# Nanobody mutations at the surface of a Pinirhizobacter acyl carrier protein

Target, acyl carrier protein from Pinirhizobacter: MSTIPAEALSNDDILARLKDVLHETFEIDPAKVTPEAHLFTDLELDSIDAIDLAIQVQDMTGARIKPEDFKSVRTVGDVVATVRALIER

Starting nanobody (the binder), numbered sequentially rather than by an antibody scheme: QVQLVESGGGVVQPGRSLRLSCAASGSLSSFVIIGWYRQAPGKQRELVASIITIFDETNYADSVKGRFTISRDNSKNTMYLQMNSLKPEDTAVYYCYAIRLDFRPGRRAERYYYWGQGTQVTVSS

The predicted pose of the binder on its target:
Amino acid sequence: MSTIPAEALSNDDILARLKDVLHETFEIDPAKVTPEAHLFTDLELDSIDAIDLAIQVQDMTGARIKPEDFKSVRTVGDVVATVRALIER
Amino acid sequence: QVQLVESGGGVVQPGRSLRLSCAASGSLSSFVIIGWYRQAPGKQRELVASIITIFDETNYADSVKGRFTISRDNSKNTMYLQMNSLKPEDTAVYYCYAIRLDFRPGRRAERYYYWGQGTQVTVSS
């Protein structure tokens, strides 16, 4: 599954997919994955984990991630917004 | 196994330029971070320049900004460090390095760190 049309995917669908990624890849309890959760402080990801997550988002959307797409991302909600923006362009 | 081999070091006068190369035995595009460290006598090893490959984003130590440029050629599995306006303070052994992730279902990726053997750069009058 390389590309999903924007019209087929809600923000809730994106969040559910992110919960799966964070659970499967990073062993994070899905109950901790709320839009407000901070990636580095609440979920305790490190900078290499952030690169790993960016690769997962690139795979999820089929789109290349630019530095500006990622530089302001701090929370799970920020990741959802980034995924939404990537699938709409 | 992946090997990194540096070349291009030497002795040069201040103000001159050198270009370091680092050839990888495997695909350079498989690394998530590639770059250069240096270590001067009696000092700790320090980051000089790096590329975060997914973003094609470069980072430089303050001491080399504007003078050094990191680049890569994925078709040759080689990265480069162009060093202009060299100063005696740039004298060090330069190491290329790379980080690879090995993705595992349901788990964090395994992290593999690779280092070259180093190449000497000496800047003296």

All structures and effects on binding described here were computed by a predictive model, and none was measured.

## CDR3 and CDR2 along the target helices

The first candidate carried F103H/A109P in CDR3. Binder F103 had rested on target I55, while A109 only grazed target D52. The pair was predicted to stabilize the complex and became the working design. H103 lay against target D52 and hydrogen-bonded to it, and P109 met target T25, although binder V32 eased away from target I51. Histidine offers a carboxylate a polar partner that phenylalanine cannot, and proline may have stiffened the loop.

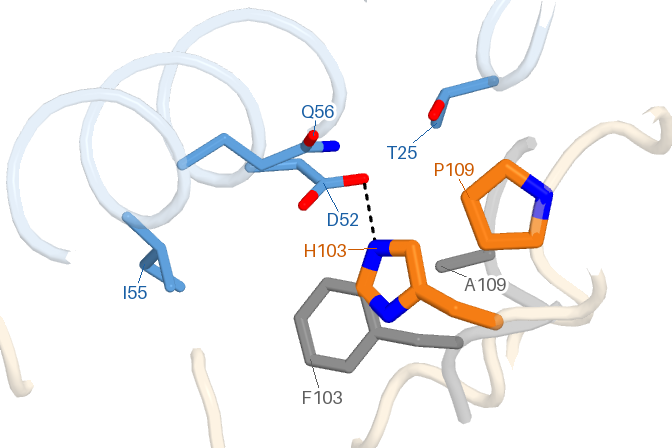
F103H/A109P beside target T25, D52, I55 and Q56, with old side chains in gray, new ones in orange and target residues in blue. Dashes in these pictures mark polar contacts in a single prediction; the description keeps to bonds found in a majority of the models.

I54R/R108Y came next. In CDR2, binder I54 had touched target A54, I55 and Q58. R108 had lain on target F26, hydrogen-bonded to its backbone and formed a salt bridge with target D49. This candidate outperformed the working design in silico and replaced it. R54 kept contact with target I55 and gained a salt bridge to D59, while Y108 covered target F26, E27 and D49, hydrogen-bonding to E27 through its backbone and to D49 through its side chain. Binder F55 shifted from target P67 toward I55 and Q58. Arginine plausibly suited a site where a hydrophobic residue adjoins an acid.

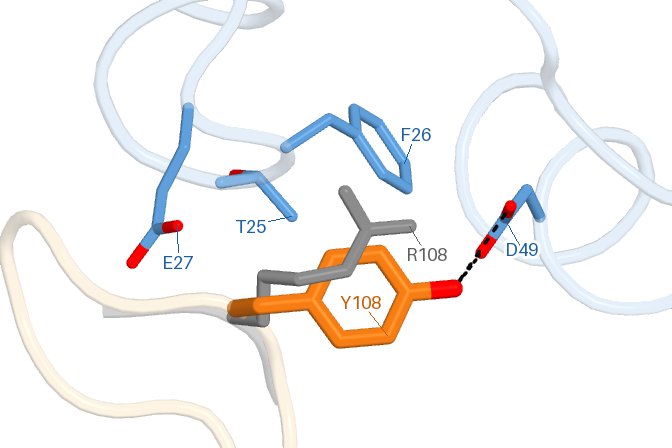
R108Y beside target T25, F26, E27 and D49.

## Binder loops facing target I48, I51 and E24–E27

I33S/L101F altered binder I33, in CDR1, which sat against target I51, and L101, which sat against target I48 and D52. By the model, the candidate was far less likely to bind, and it was dropped. No reliable pose emerged. Serine may have removed useful hydrophobic surface, or the phenyl ring may have been too bulky for the leucine's place.

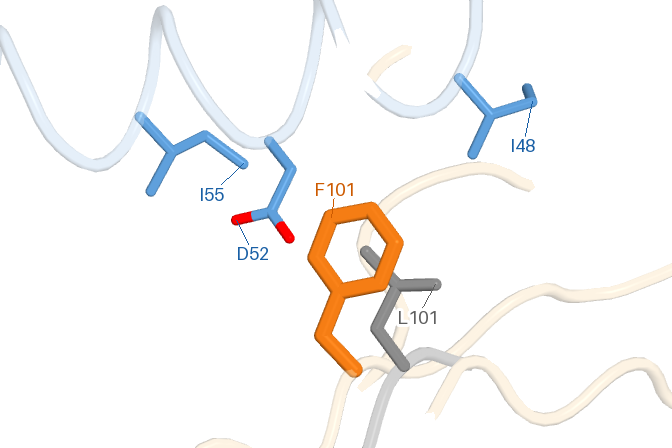
L101F beside target I48, D52 and I55.

I33E/R107G/Y108F changed the same contact with target I51, together with binder R107, whose main chain hydrogen-bonded to that of target E24, and Y108, at target F26, E27 and D49. It underperformed severely in silico and was set aside. The model could not place it with confidence. Possible causes included a charge beside a hydrophobic residue, a floppier loop and loss of the hydroxyl that reached target D49.

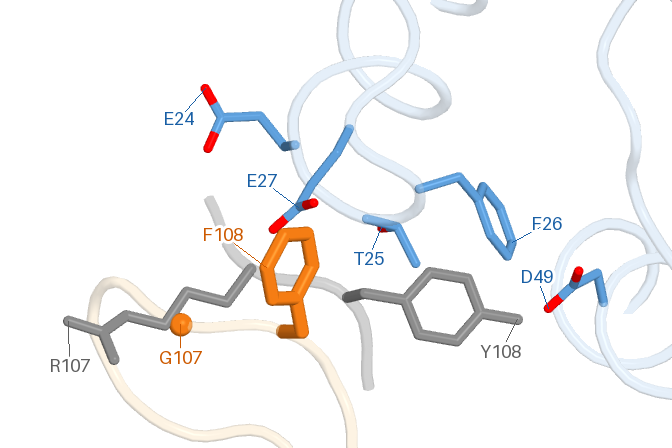
Y108F/R107G overlaid on the earlier pose, beside target E24, T25, F26, E27 and D49.

In H103Y/Y108R, the binder exchanged its histidine at target D52 and its tyrosine at target F26, E27 and D49. The mutations were predicted to destabilize the complex and were not kept. Y103 still hydrogen-bonded to target D52 and also touched T25, and R108 restored the salt bridge to target D49 but left F26. Binder G106 lost its bonds to target E24, and L101 lost target I48, suggesting that the larger ring at 103 might have displaced the loop.

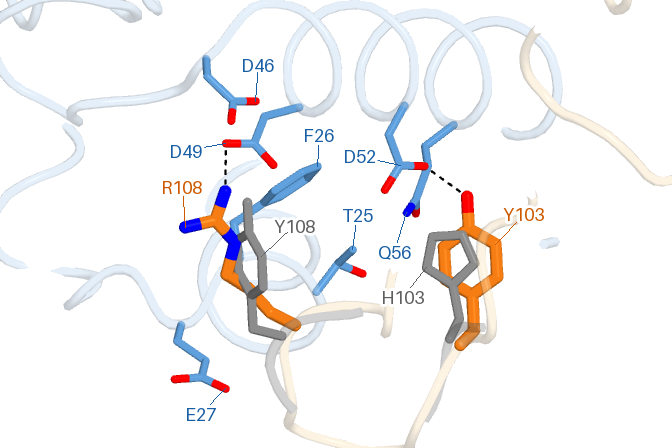
Y108R/H103Y beside target T25, F26, E27, D46, D49, D52 and Q56.

D56L/P105D/G106A involved binder D56 and P105, which only brushed target R64 and E24 respectively, and G106, whose backbone hydrogen-bonded to target E24. The model rated binding much less likely, so the working design stood. L56 and D105 found no lasting partner, and A106 scarcely reached target E24. Binder R107 also lost its bond to that residue, and H103 its close fit on target D52. The turn may have depended on proline and glycine for its shape, and the new aspartate could have been repelled by E24.

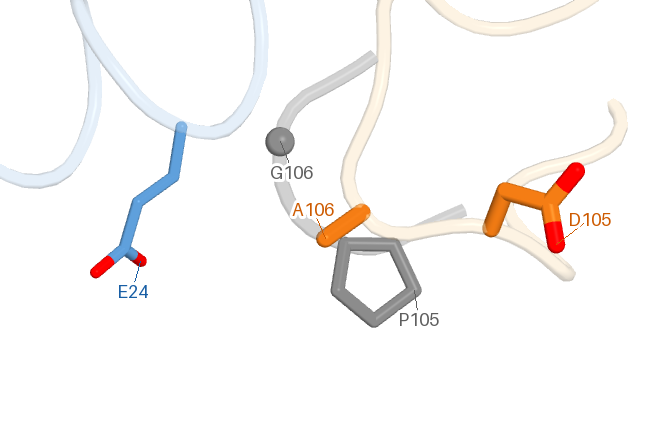
G106A/P105D beside target E24.

## Contacts near target D46, D49 and P67

E57M/R111I replaced binder E57, which touched target P67, and R111, which formed salt bridges with target D46 and D49 while lying on I48. Strong destabilization of the complex was predicted, and neither mutation was retained. The pose was uncertain. Isoleucine cannot pair with carboxylates, which made the loss of R111 the likelier explanation.

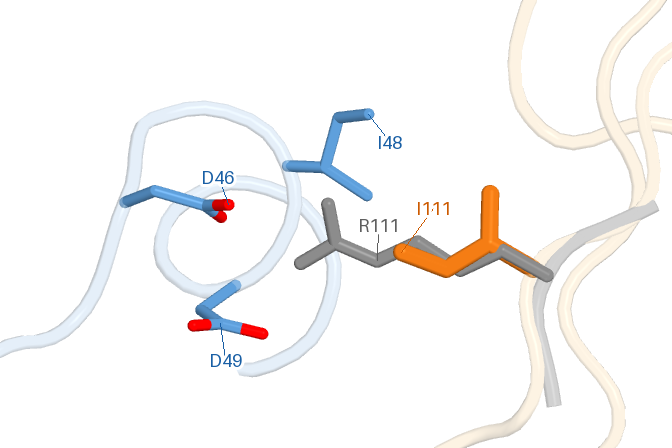
R111I overlaid on the earlier pose, beside target D46, I48 and D49.

Before F55Y/G106I/R107N, binder F55 had nestled among target A54, I55, Q58 and I65, and the backbones of G106 and R107 had bonded to target E24. The candidate underperformed by a wide margin in silico and was discarded. It had no dependable pose. A branched residue in place of glycine may have distorted the turn, and the tyrosine brought a hydroxyl to a largely nonpolar patch.

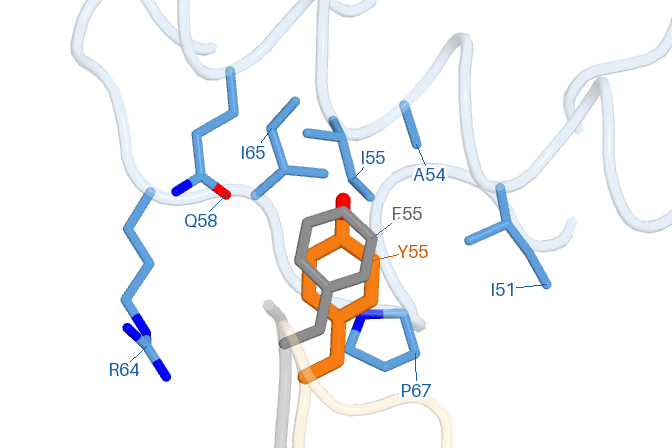
F55Y beside target I51, A54, I55, Q58, R64, I65 and P67.

L101R/R107Y changed the binder leucine at target I48 and D52, along with the arginine whose backbone met target E24. This pair was far less likely to bind, by the model, and was also left behind. No convincing arrangement was found. Nearby target acids might have been expected to welcome an arginine at 101, but it may have fitted poorly, or the loss of positive charge at 107 may have mattered.

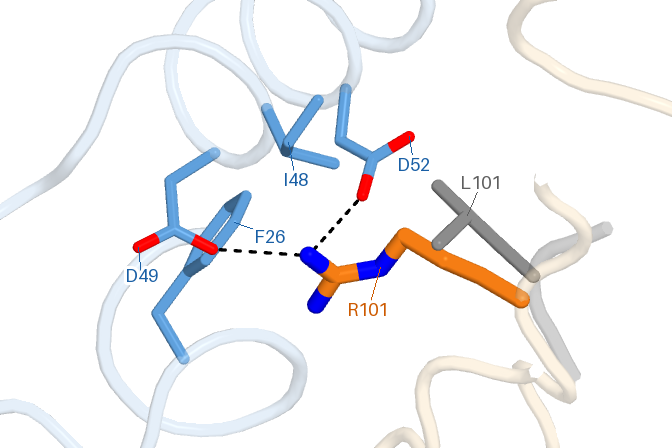
L101R beside target F26, I48, D49 and D52.

T58K/Y108R combined a change at binder T58, which had no persistent contact, with reversal of the tyrosine at target F26, E27 and D49. Predicted stability was essentially unchanged, and the working design was retained. K58 stayed clear of the target. R108 lay on target F26 and E27, hydrogen-bonded with both, and formed a salt bridge with D49. Either residue thus seemed workable at 108, which indirectly implicated H103Y in the earlier decline and I54R in the earlier gain.

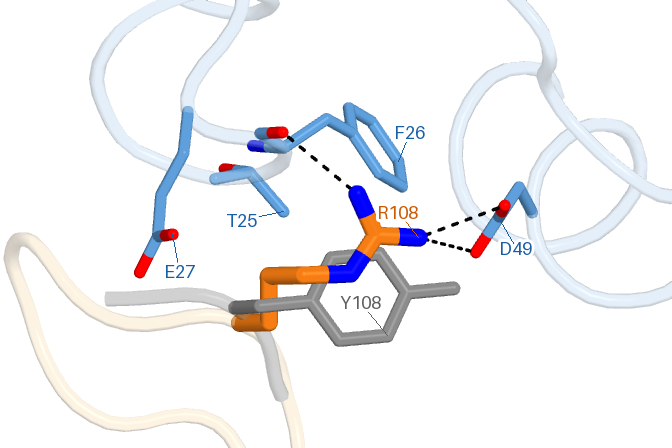
Y108R beside target T25, F26, E27 and D49.

## CDR1 and CDR2 around target I51 and I55

R54I/F55Y/P109S altered binder R54 at target I55 and D59, F55 at target A54, I55, Q58 and I65, and P109 at target T25. It was predicted to destabilize the complex greatly and was not adopted. I54 returned to target A54, I55 and Q58, Y55 lay on A54, I65 and P67, and S109 hydrogen-bonded to target D52. Binder H103 gained a bond to target Q56 but fitted less closely on D52, while G106 and Y108 lost backbone bonds to target E24 and E27. The new contacts apparently did not offset a loosened CDR3 and the missing salt bridge to target D59.

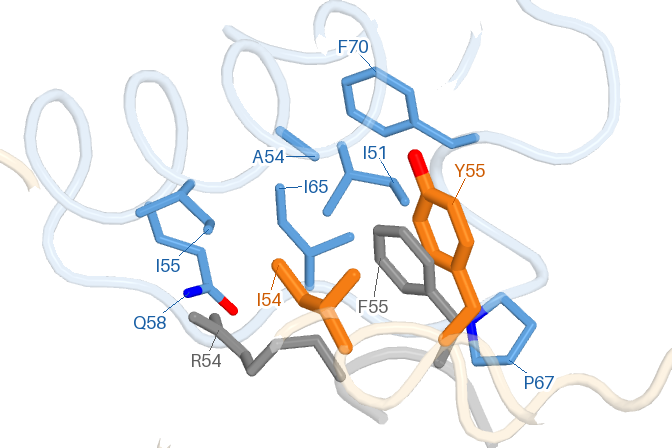
F55Y/R54I beside target I51, A54, I55, Q58, I65, P67 and F70, with the old binder overlaid on the new pose.

F31L/V32L/F55L placed leucine at binder F31, which had no stable contact, at V32, which skimmed target I51 and I55, and at F55, in the patch around target I55. The candidate outperformed the working design in silico and took its place. L31 remained free, L32 settled on target I51, and L55 kept only target I55. The backbone of binder R54 gained a hydrogen bond to target Q58, while I33 and L101 withdrew from target I51 and I48 respectively. A longer side chain at 32 and a smaller one at 55 may have seated the loops better, though their contributions were not separated.

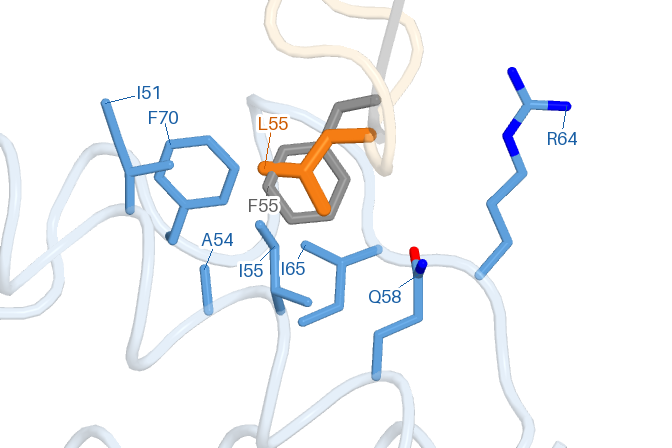
F55L beside target I51, A54, I55, Q58, R64, I65 and F70.

L32A/L55P/D56E followed, affecting binder L32 on target I51, L55 on target I55, and D56, which now formed a salt bridge with target R64. Binding became much less likely, by the model, and the candidate was rejected. Its position on the target was unresolved. Alanine was probably too short to reach target I51, and proline could have bent CDR2, whereas glutamate at least preserved the charge.

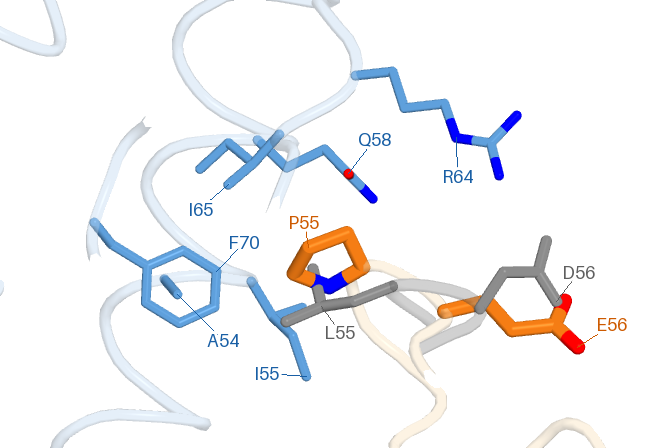
L55P/D56E overlaid on the earlier pose, beside target A54, I55, Q58, R64, I65 and F70.

## Binder residues at the target's acidic patches

E57Y/L101R replaced binder E57 at target P67 and L101 at target D52. In silico it underperformed heavily, leaving the working design in place. Y57 still touched target P67, and R101 lay on target I48 and formed salt bridges with D49 and D52. However, binder H103 lost its close fit on target D52, and G106 lost its hydrogen bonds to target E24. Attractive charge pairs may therefore have come at the cost of the surrounding loop's fit.

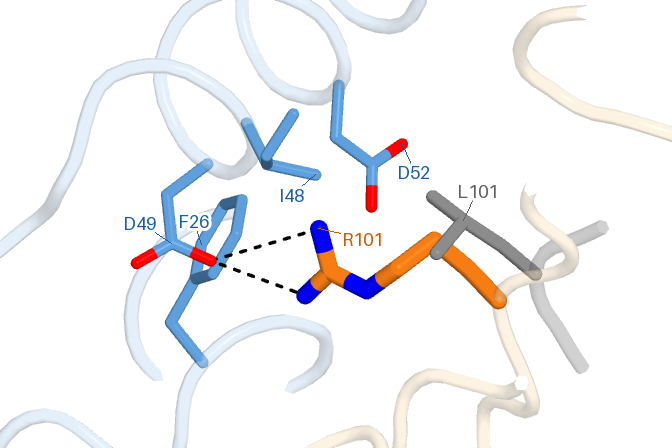
L101R beside target F26, I48, D49 and D52.

R107K/R111Q changed binder R107, by then only lightly touching target E24, T25 and E27, and R111, at target D46, I48 and D49. The model predicted a large destabilization, and the pair was not carried forward. No trustworthy pose was obtained. Lysine conserved the charge at 107, so the neutral glutamine at 111 was the stronger suspect, in line with the R111I candidate.

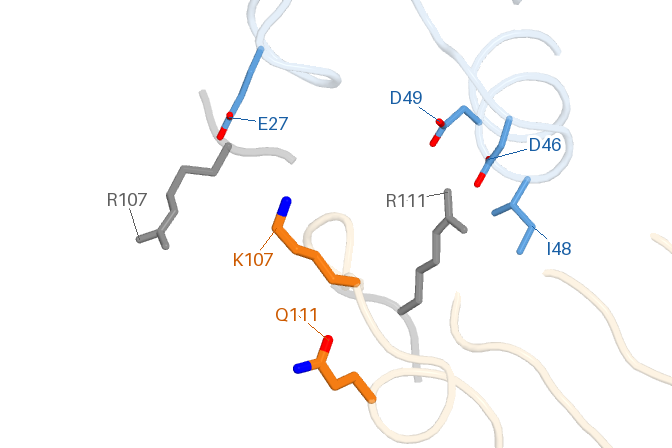
R111Q/R107K overlaid on the earlier pose, beside target E27, D46, I48 and D49.

R54N/Y113K altered binder R54, which engaged target I55, Q58 and D59, and Y113, which was in marginal contact with target I48. The candidate was far less likely to bind, by the model, and was dropped. It could not be positioned reliably. Asparagine lacks the length and charge to pair with target D59 as arginine did, although Y113 might also have supported CDR3.

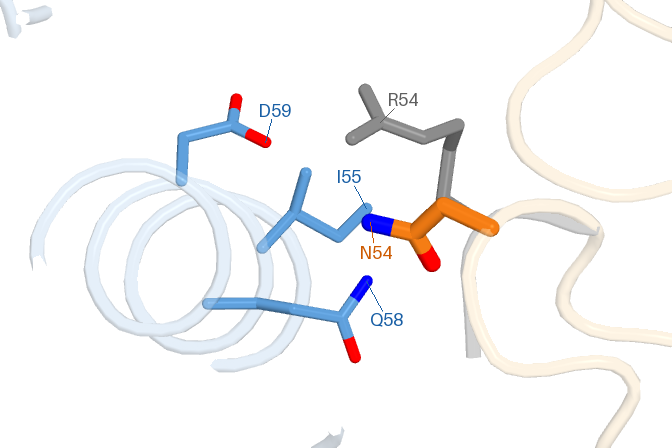
R54N overlaid on the earlier pose, beside target I55, Q58 and D59.

R104W/Y108F/Y113S affected binder R104 and Y113, at the fringes of target E24 and I48 respectively, and Y108, at target F26, E27 and D49. It underperformed markedly in silico and was set aside. The model gave no credible pose. Phenylalanine again removed the side-chain bond to target D49, while the slight contacts at 104 and 113 explained little.

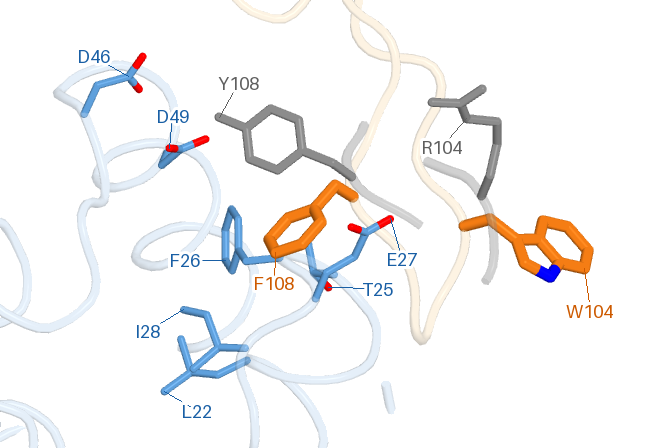
Y108F/R104W overlaid on the earlier pose, beside target L22, T25, F26, E27, I28, D46 and D49.

R54I/L55F/H103F restored the starting residues at binder R54, which met target I55, Q58 and D59, at L55, on target I55, and at H103, on target D52. These reversions were predicted to destabilize the complex severely and were not kept. The pose again lacked confidence. Removing the polar partners of target D52 and D59 together was a plausible cause.

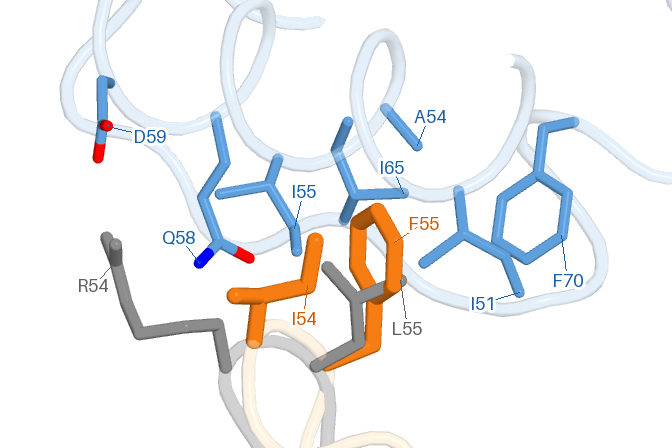
L55F/R54I overlaid on the earlier pose, beside target I51, A54, I55, Q58, D59, I65 and F70.

## The complex and the target's preferences

The best design overall carried F31L/V32L/I54R/F55L/F103H/R108Y/A109P. It had a confidently predicted interface and far outperformed the starting nanobody in silico.

Final sequence: QVQLVESGGGVVQPGRSLRLSCAASGSLSSLLIIGWYRQAPGKQRELVASIITRLDETNYADSVKGRFTISRDNSKNTMYLQMNSLKPEDTAVYYCYAIRLDHRPGRYPERYYYWGQGTQVTVSS

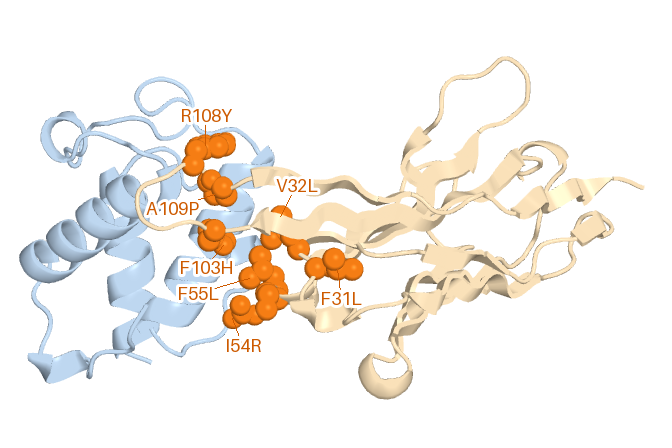
The whole final complex, with the target in pale blue, the binder in pale orange and side chains that differ from the start as orange spheres.

Because every candidate combined mutations, the preferences at individual positions remained inferences. The predictions favored a binder that matched the target's acids with well-placed positive charges or hydrogen-bond donors: arginine at 111 for target D46 and D49, arginine at 54 for D59, histidine at 103 for D52, and tyrosine or arginine at 108 for D49 and the neighboring F26. Binder D56 supplied the opposite charge for target R64.

They also favored medium-sized aliphatic side chains, with binder L32 and I52 on target I51, L55 on target I55, and L101 beside target D52. Binder G106 presented its backbone to target E24, and P109 rested on target T25.

The predictions argued against candidates that neutralized binder position 54 or 111, put phenylalanine at 108, made 33 polar, or replaced the glycine at 106. They also disfavored those with phenylalanine or arginine at 101, even when the arginine made new salt bridges. Added contacts appeared worthwhile only when CDR3 kept its fit along target E24–E27 and D52.